Sequence edits in a nanobody designed against Veg protein

The target was Veg protein from the Terrabacteria group.

Target sequence: MMKQMDVNKVRNAVKSHTGKKVKVRINRGRHRIDETIGVISETYPSIFLVKTQGNSDMPVRTMSYSYTDVLTKDVQLILCR

Starting nanobody (numbered sequentially, not by an antibody scheme): QVQLVESGGGLVQPGGSLRLSCAASRSIDGVLYVGWYRQAPGKERESVASHRLGSGPEYADSVKGRFTISRDNAKNTVYLQMNSLKPEDTAVYYCTTRGVLEEHPSWGQGTQVTVSS

Backbone model:
Amino acid sequence: MMKQMDVNKVRNAVKSHTGKKVKVRINRGRHRIDETIGVISETYPSIFLVKTQGNSDMPVRTMSYSYTDVLTKDVQLILCR
Amino acid sequence: QVQLVESGGGLVQPGGSLRLSCAASRSIDGVLYVGWYRQAPGKERESVASHRLGSGPEYADSVKGRFTISRDNAKNTVYLQMNSLKPEDTAVYYCTTRGVLEEHPSWGQGTQVTVSS
């Protein structure tokens, strides 16, 4: 069972990096890993939002991720330098 | 970047106990996981014990029931209690942690544990 205190610790870490650029890795299984780069724009009790930077070929998108998926390794956050 | 310094290793007889400590240079309250690895001469580094947020502690089969990982967040310290030590536990023991937004774990320099008569 996922403990609420562990979710809170992940939420606090993400919230403290609001406005920072991150790489988001998503494990799709079968050795497939998708990566997205964006800025942590908002944090909510169970999810956080990342705004991707658009370009001439790709629109700006707002993606949402859950703190639980960070705990279960489905989503990895990496602070960009 | 967190720096980790292990201590508490030494020479102990079979059946004895040791408690390893790993002092962290920054708060460990809220890191994604903490763990202990070991490397015996001529062997690959192997996981001994770990504790990831959202789950309970996990142990290698060879140490289960004998070793316990714990931590004291107020002291920024991770512990490995090693009981019923065997010669096969002889190795350099390394502490590791990884923060929520870190790609790679941080590692200590290791502490030697020798179990011999």
């Amino acid at each position: 069972m996922m403990k609420q205190m562990d979710v809170n610790k992940v939420r606090n870490a993400v919230k403290s990096h609001t406005g920072k650029k991150v790489k988001v890795r998503i494990n799709r299984g079968r050795h497939r890993i998708d990566e997205t780069i964006g800025v942590i724009s908002e944090t909510y009790p169970s999810i956080f939002l990342v705004k991707t930077q658009g370009n001439s070929d790709m629109p700006v998108r707002t993606m949402s991720y859950s703190y639980t998926d960070v705990l279960t390794k489905d989503v990895q956050l990496i602070l960009c330098r | 970047q967190v720096q980790l310094v292990e201590s508490g290793g030494g020479l102990v007889q079979p059946g004895g106990s040791l408690r390893l400590s790993c002092a962290a240079s920054r708060s460990i309250d809220g890191v994604l996981y903490v763990g202990w690895y070991r490397q015996a001469p001529g062997k690959e580094r192997e996981s001994v014990a770990s504790h990831r947020l959202g789950s309970g502690p996990e142990y290698a089969d060879s140490v289960k029931g004998r070793f316990t990982i714990s931590r004291d967040n107020a002291k920024n310290t991770v512990y490995l209690q090693m009981n019923s030590l065997k010669p096969e536990d002889t190795a350099v023991y390394y502490c590791t942690t990884r923060g929520v937004l870190e790609e790679h774990p941080s590692w200590g320099q290791g502490t030697q544990v020798t179990v011999s008569s």

All structures and outcomes below were computed, and none was measured.

Step 1. L101F+E103D changed two residues in the binder's CDR3. Leu101 had rested against target Ala13, His17 and Leu77 and shared a backbone hydrogen bond with Leu79, while Glu103 had formed a salt bridge with target Arg25 and touched Ile78. The predicted interface was far less stable, and the starting design remained the running best. No reliable binding geometry emerged. The bulkier ring may have fitted poorly, or the shorter acid may have fallen short of Arg25.

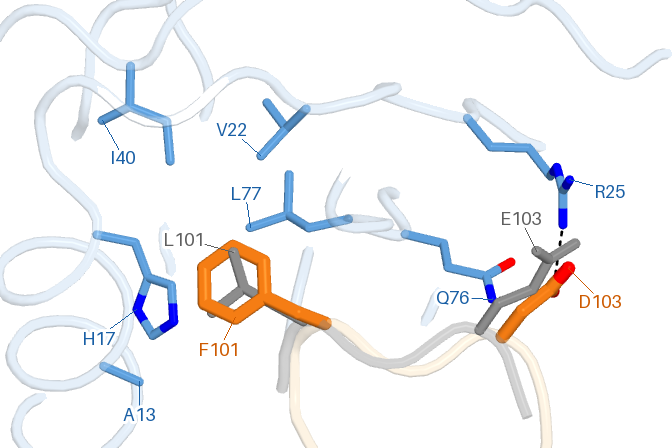
L101F+E103D near target Ala13, His17, Arg25 and Leu77, with old side chains gray, new ones orange and target residues blue. In every panel, a dashed line is a polar contact in that particular model; the text follows the consensus of the predictions, so the two can differ.

Step 2. R52H+V100P altered CDR2 and CDR3. Arg52 had hydrogen-bonded to the backbone of target Val70 and Leu71 while lying against the like-charged Lys73, and Val100 had contacted target Val10 and Ala13. This form was predicted to grip the target much less tightly and could not be placed with confidence. Histidine lacks arginine's reach and proline constrains the backbone, so either could have been responsible.

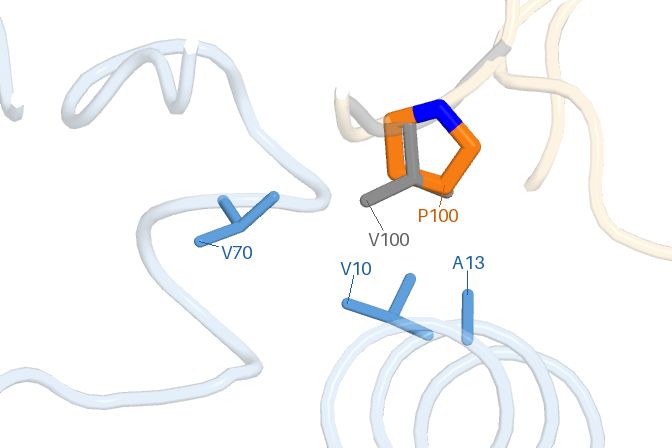
V100P beside target Val10, Ala13 and Val70.

Step 3. L32W+G54M enlarged one residue each in CDR1 and CDR2. Leu32 had only grazed target Val70, and Gly54 had made a backbone hydrogen bond to target Asp6. This binder was predicted to bind more strongly and became the running best. Trp32 lay against target Val70, Leu71 and Lys73, while Met54 kept the hydrogen bond and added contact with Asp6 and Leu71. Elsewhere, binder Asp29 and Leu101 gained packing against target Lys9 and Leu79, respectively. Binder Arg52 lost its hydrogen bonds but also its like-charge proximity to Lys73. Fuller coverage of the hydrophobic Val70 and Leu71 probably helped, although neither edit could be credited alone.

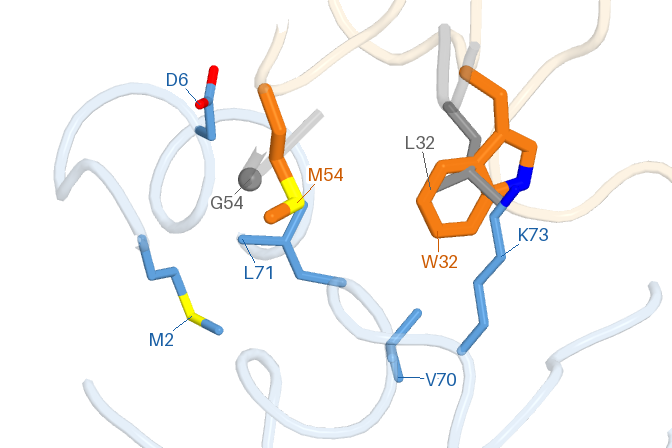
L32W+G54M among target Asp6, Val70, Leu71 and Lys73.

Step 4. W32Q+V100F replaced the tryptophan covering target Val70, Leu71 and Lys73, along with a valine that now only brushed target Ala13 and Leu77. The modelled interface was much less stable, with no dependable pose, and the pair was dropped. Glutamine offers less nonpolar surface than tryptophan, and phenylalanine may have been too large to sit against the target helix.

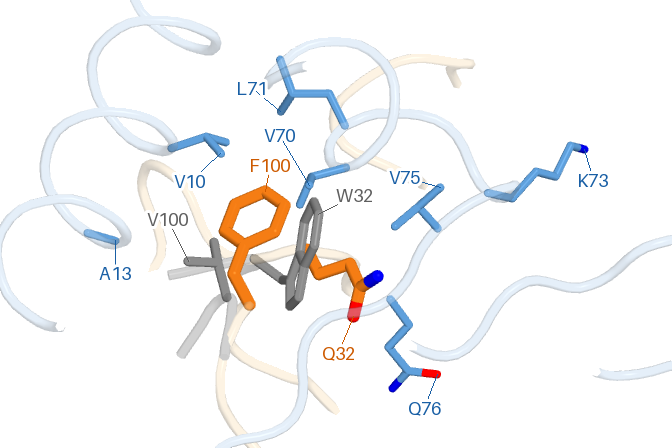
W32Q+V100F near target Val10, Ala13, Val70, Leu71 and Lys73.

Step 5. G30S+L53P affected CDR1 and CDR2. Gly30 had lain at the edge of contact with target Lys9 and Ala13, and Leu53 had nestled against target Asp6, Lys9 and Leu71. The predicted grip was far looser than that of the running best, and the binder's position was uncertain. Proline could have distorted CDR2, or CDR1 may have needed glycine's flexibility.

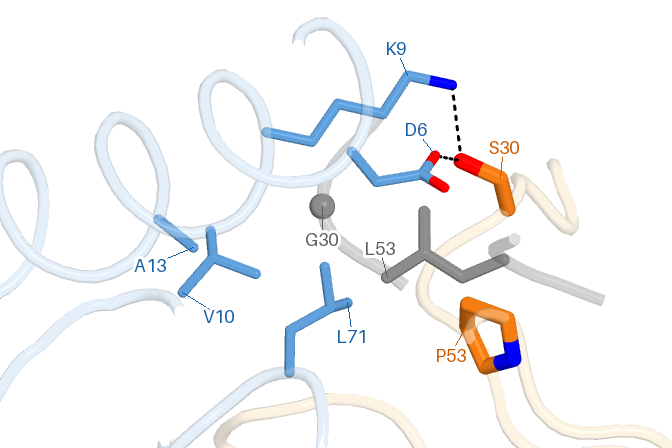
G30S+L53P near target Asp6, Lys9, Ala13 and Leu71.

Step 6. G30K+L53F put larger residues at the same positions, where glycine had skirted target Lys9 and Ala13 and leucine had touched Asp6, Lys9 and Leu71. This binder was expected to bind much more weakly than the running best, and no trustworthy complex was obtained. Lys30 would have brought bulk and positive charge near target Lys9, although its effect was not separated from that of Phe53.

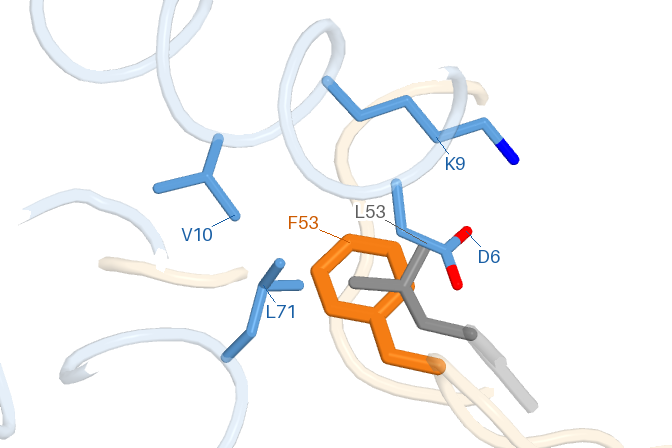
L53F beside target Asp6, Lys9, Val10 and Leu71.

Step 7. G30S+E103I replaced the glycine bordering target Lys9 and Ala13 and the glutamate that paired with Arg25 and touched Ile78. The computed interface was far less stable and had no well-defined geometry. Isoleucine cannot form the salt bridge. However, every variant lacking Gly30 had fared badly, so that edit may also have contributed.

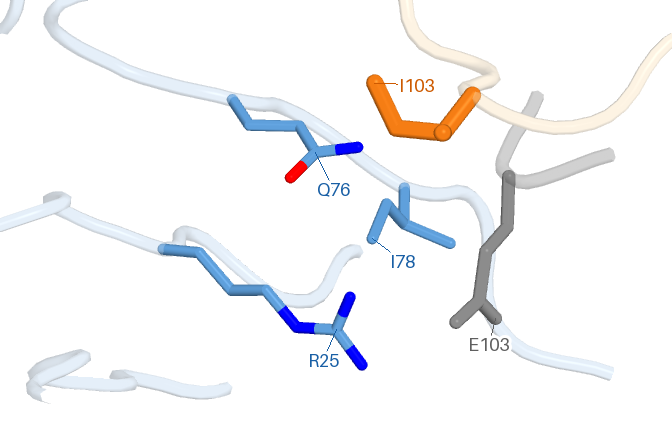
E103I, overlaid on the earlier design's pose, near target Arg25, Gln76 and Ile78.

Step 8. L101N changed only the leucine that sat among target Ala13, His17, Leu77 and Leu79 and hydrogen-bonded to the Leu79 backbone. The Asn101 form was predicted to hold the target far less tightly, and it found no convincing placement. Asparagine is close to leucine in size and can make the same backbone bond, so the loss probably came from putting a polar amide in a largely hydrophobic site.

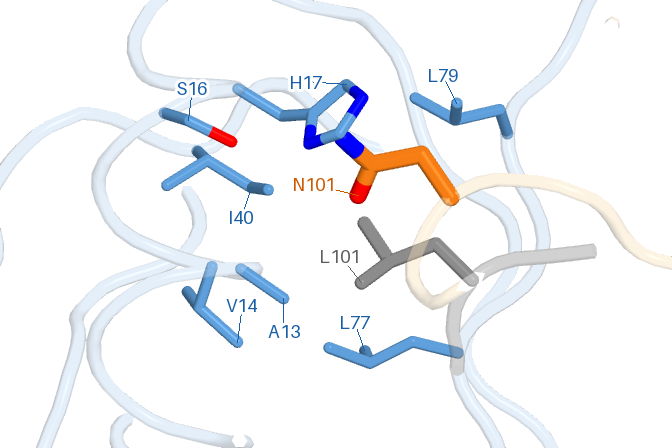
L101N, overlaid on the earlier design's pose, among target Ala13, Val14, His17, Leu77 and Leu79.

Step 9. L101F+E103S replaced the leucine lodged between the target's helix (Ala13, His17) and strand (Leu77, Leu79), together with the glutamate contacting Arg25 and Ile78. Predicted binding was much weaker than for the running best, with no reliable pose. As in step 1, a ring at position 101 coincided with a change to the salt-bridging residue, leaving the cause unresolved.

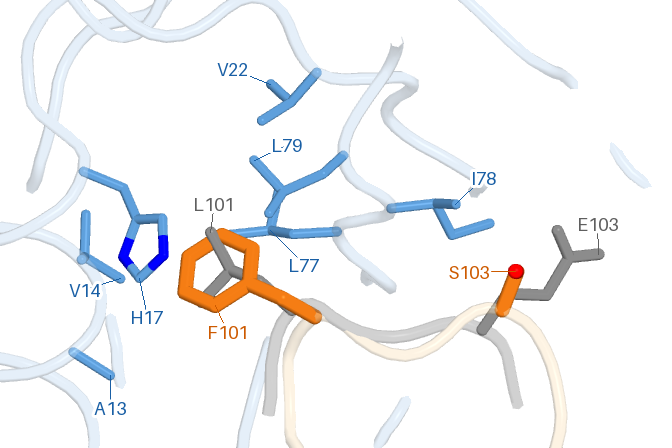
L101F+E103S near target Ala13, His17, Leu77, Ile78 and Leu79.

Step 10. R98G removed a CDR3 side chain that had made only marginal contact with target Gln76. The interface was predicted to be far less stable, and the binder could not be positioned reliably. So faint a contact did not explain the loss. Arg98 may instead have supported the shape of CDR3, which glycine would loosen.

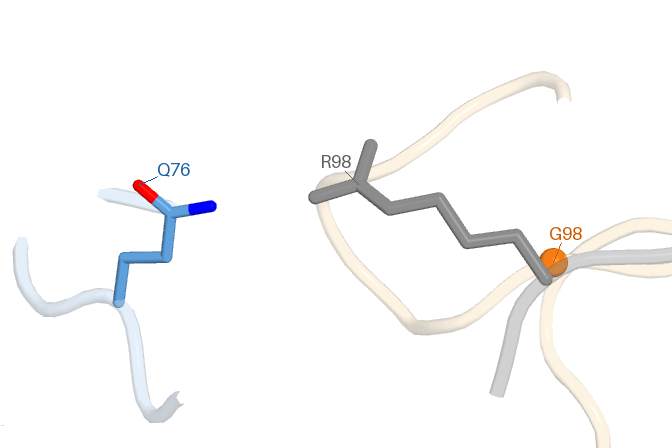
R98G, overlaid on the earlier design's pose, beside target Gln76.

Step 11. D29E+L53Y lengthened the CDR1 acid lying against target Lys9 and replaced the leucine touching Asp6, Lys9 and Leu71. This form gripped much less tightly in the prediction and yielded no credible complex. The negative charge was preserved, so the size or shape of either new side chain was a likelier cause.

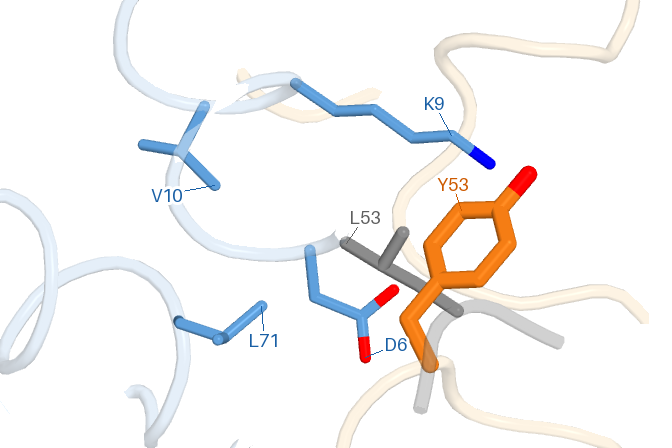
L53Y beside target Asp6, Lys9, Val10 and Leu71.

Step 12. L101Y placed a phenol ring where leucine had met target Ala13, His17, Leu77 and Leu79. This binder was predicted to bind far more weakly than the running best, and its pose was unresolved. Taken with the asparagine and phenylalanine variants, the result suggested a site that needed a side chain both nonpolar and compact.

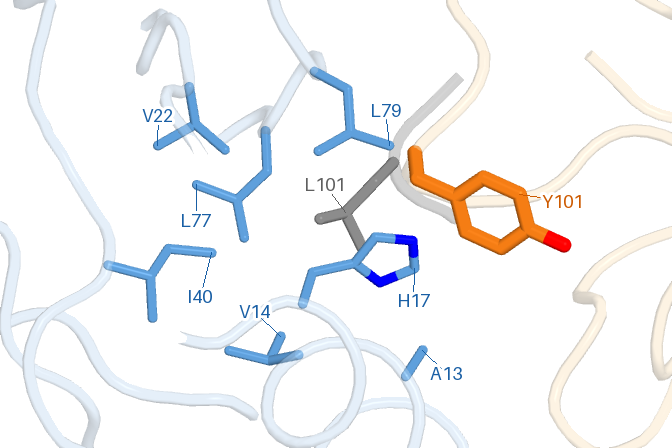
L101Y, overlaid on the earlier design's pose, among target Ala13, Val14, His17, Leu77 and Leu79.

Step 13. L53T+R98I exchanged the leucine against target Asp6, Lys9 and Leu71 and the arginine just reaching Gln76. The modelled interface was much less stable and lacked a dependable geometry. Threonine would cover less surface than leucine, but step 10 had shown that losing Arg98 could be costly by itself.

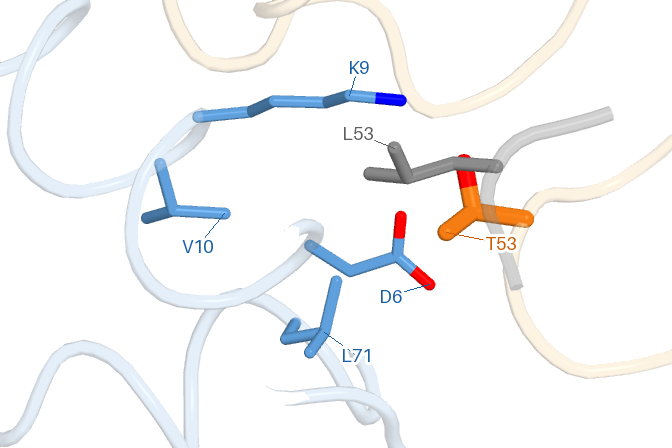
L53T beside target Asp6, Lys9, Val10 and Leu71.

Step 14. V100I added one carbon to a CDR3 residue that had been in light contact with target Ala13 and Leu77. The Ile100 form was predicted to grip more tightly and became the running best. Isoleucine settled against target Val10 and Ala13, although binder Asp29 and Leu101 lost their packing against Lys9 and Leu79, respectively. The extra reach probably suited this nonpolar helix face, while preserving the branched shape that proline and phenylalanine had lacked.

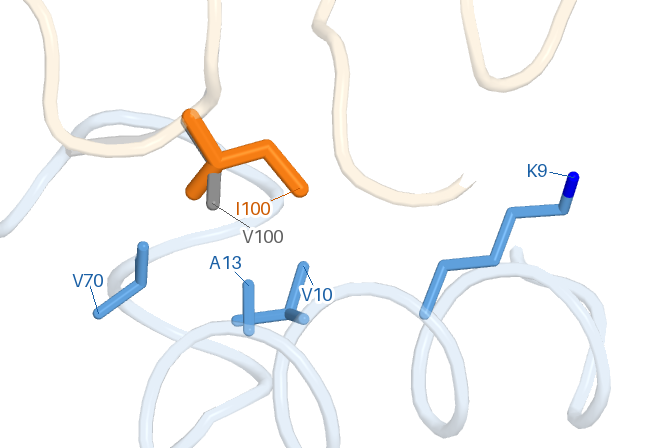
V100I beside target Lys9, Val10, Ala13 and Val70.

Step 15. R26G+L53F changed a CDR1 arginine with no persistent target contact and the leucine touching target Asp6, Lys9 and Leu71. Predicted binding was weaker than for the running best, and the pair was not kept. Phe53 retained those contacts and added target Val10, while Gly26 stayed clear of the target. The ring could therefore be accommodated in this design, and the contacts did not explain the decline.

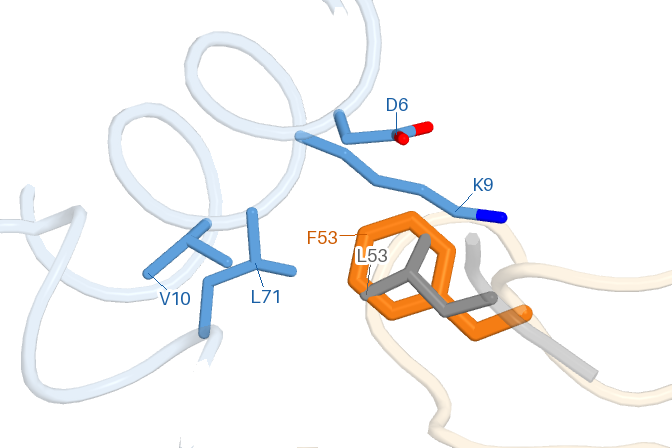
L53F beside target Asp6, Lys9, Val10 and Leu71.

Step 16. R26L+E103D replaced the same noncontacting arginine and shortened the acid that paired with target Arg25 and touched Ile78. The computed interface was less stable, so the running best stood. Asp103 still touched Ile78 but formed no salt bridge, and Leu26 made no lasting contact. Aspartate was probably too short to reach Arg25. Arg26 had been replaced in both this step and the previous one, however, so an indirect role for it remained possible.

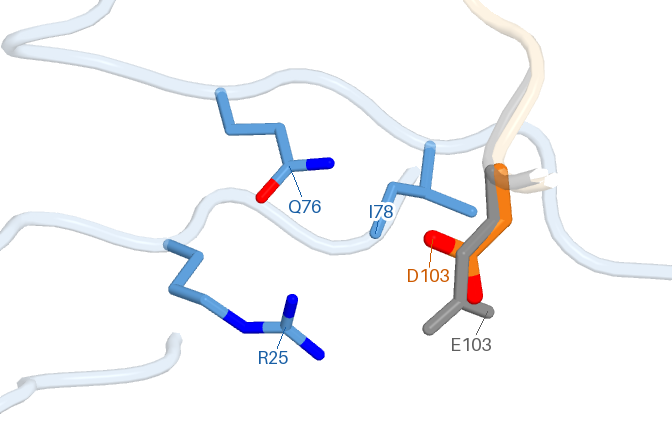
E103D near target Arg25, Gln76 and Ile78.

Step 17. V34M+P57S changed a CDR1 and a CDR2 residue, neither of which had consistently touched the target. This form was predicted to hold the target more tightly and became the running best. Met34 and Ser57 also made no regular target contact, so the interface did not explain the gain. Either edit may have acted on the shape of the binding loops.

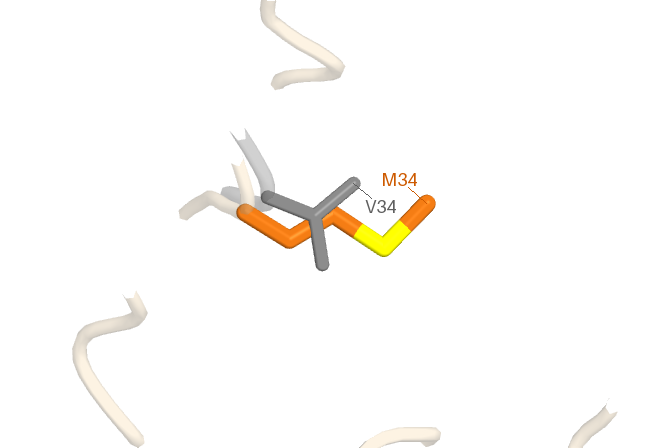
V34M, with no target residue close enough to be drawn.

The best design overall carried L32W+V34M+G54M+P57S+V100I. It was predicted to bind far more strongly than the starting design, although confidence in its interface was only moderate.

Final nanobody: QVQLVESGGGLVQPGGSLRLSCAASRSIDGVWYMGWYRQAPGKERESVASHRLMSGSEYADSVKGRFTISRDNAKNTVYLQMNSLKPEDTAVYYCTTRGILEEHPSWGQGTQVTVSS

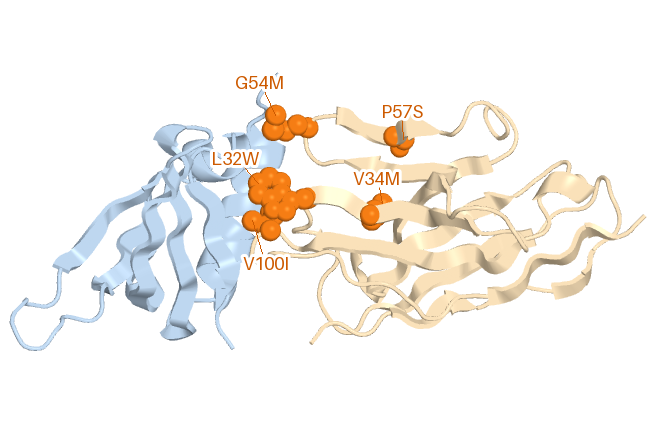
The final complex, with the target pale blue, the binder pale orange and the side chains that differ from the start as orange spheres.

The predictions favored compact aliphatic side chains at the tip of the binder's CDR3. Ile100 covered target Val10 and Ala13, and Leu101 fitted among Ala13, His17 and Leu77 while hydrogen-bonding to the Leu79 backbone. Around target Val70, Leu71 and Asp6, they favored broader nonpolar coverage from binder Trp32 and Met54, introduced together, alongside Leu53. Two binder acids met target bases: Asp29 paired with Lys9, and Glu103 had the length to reach Arg25. Binder framework Arg71 remained close to the like-charged Lys9.

The clearest changes to avoid, according to the predictions, were a polar or aromatic residue at binder position 101 and glycine in place of Arg98. Evidence from paired edits, which was less certain, also argued for keeping Arg26, Gly30, Leu53 and Glu103, and against glutamine at position 32 or proline or phenylalanine at position 100.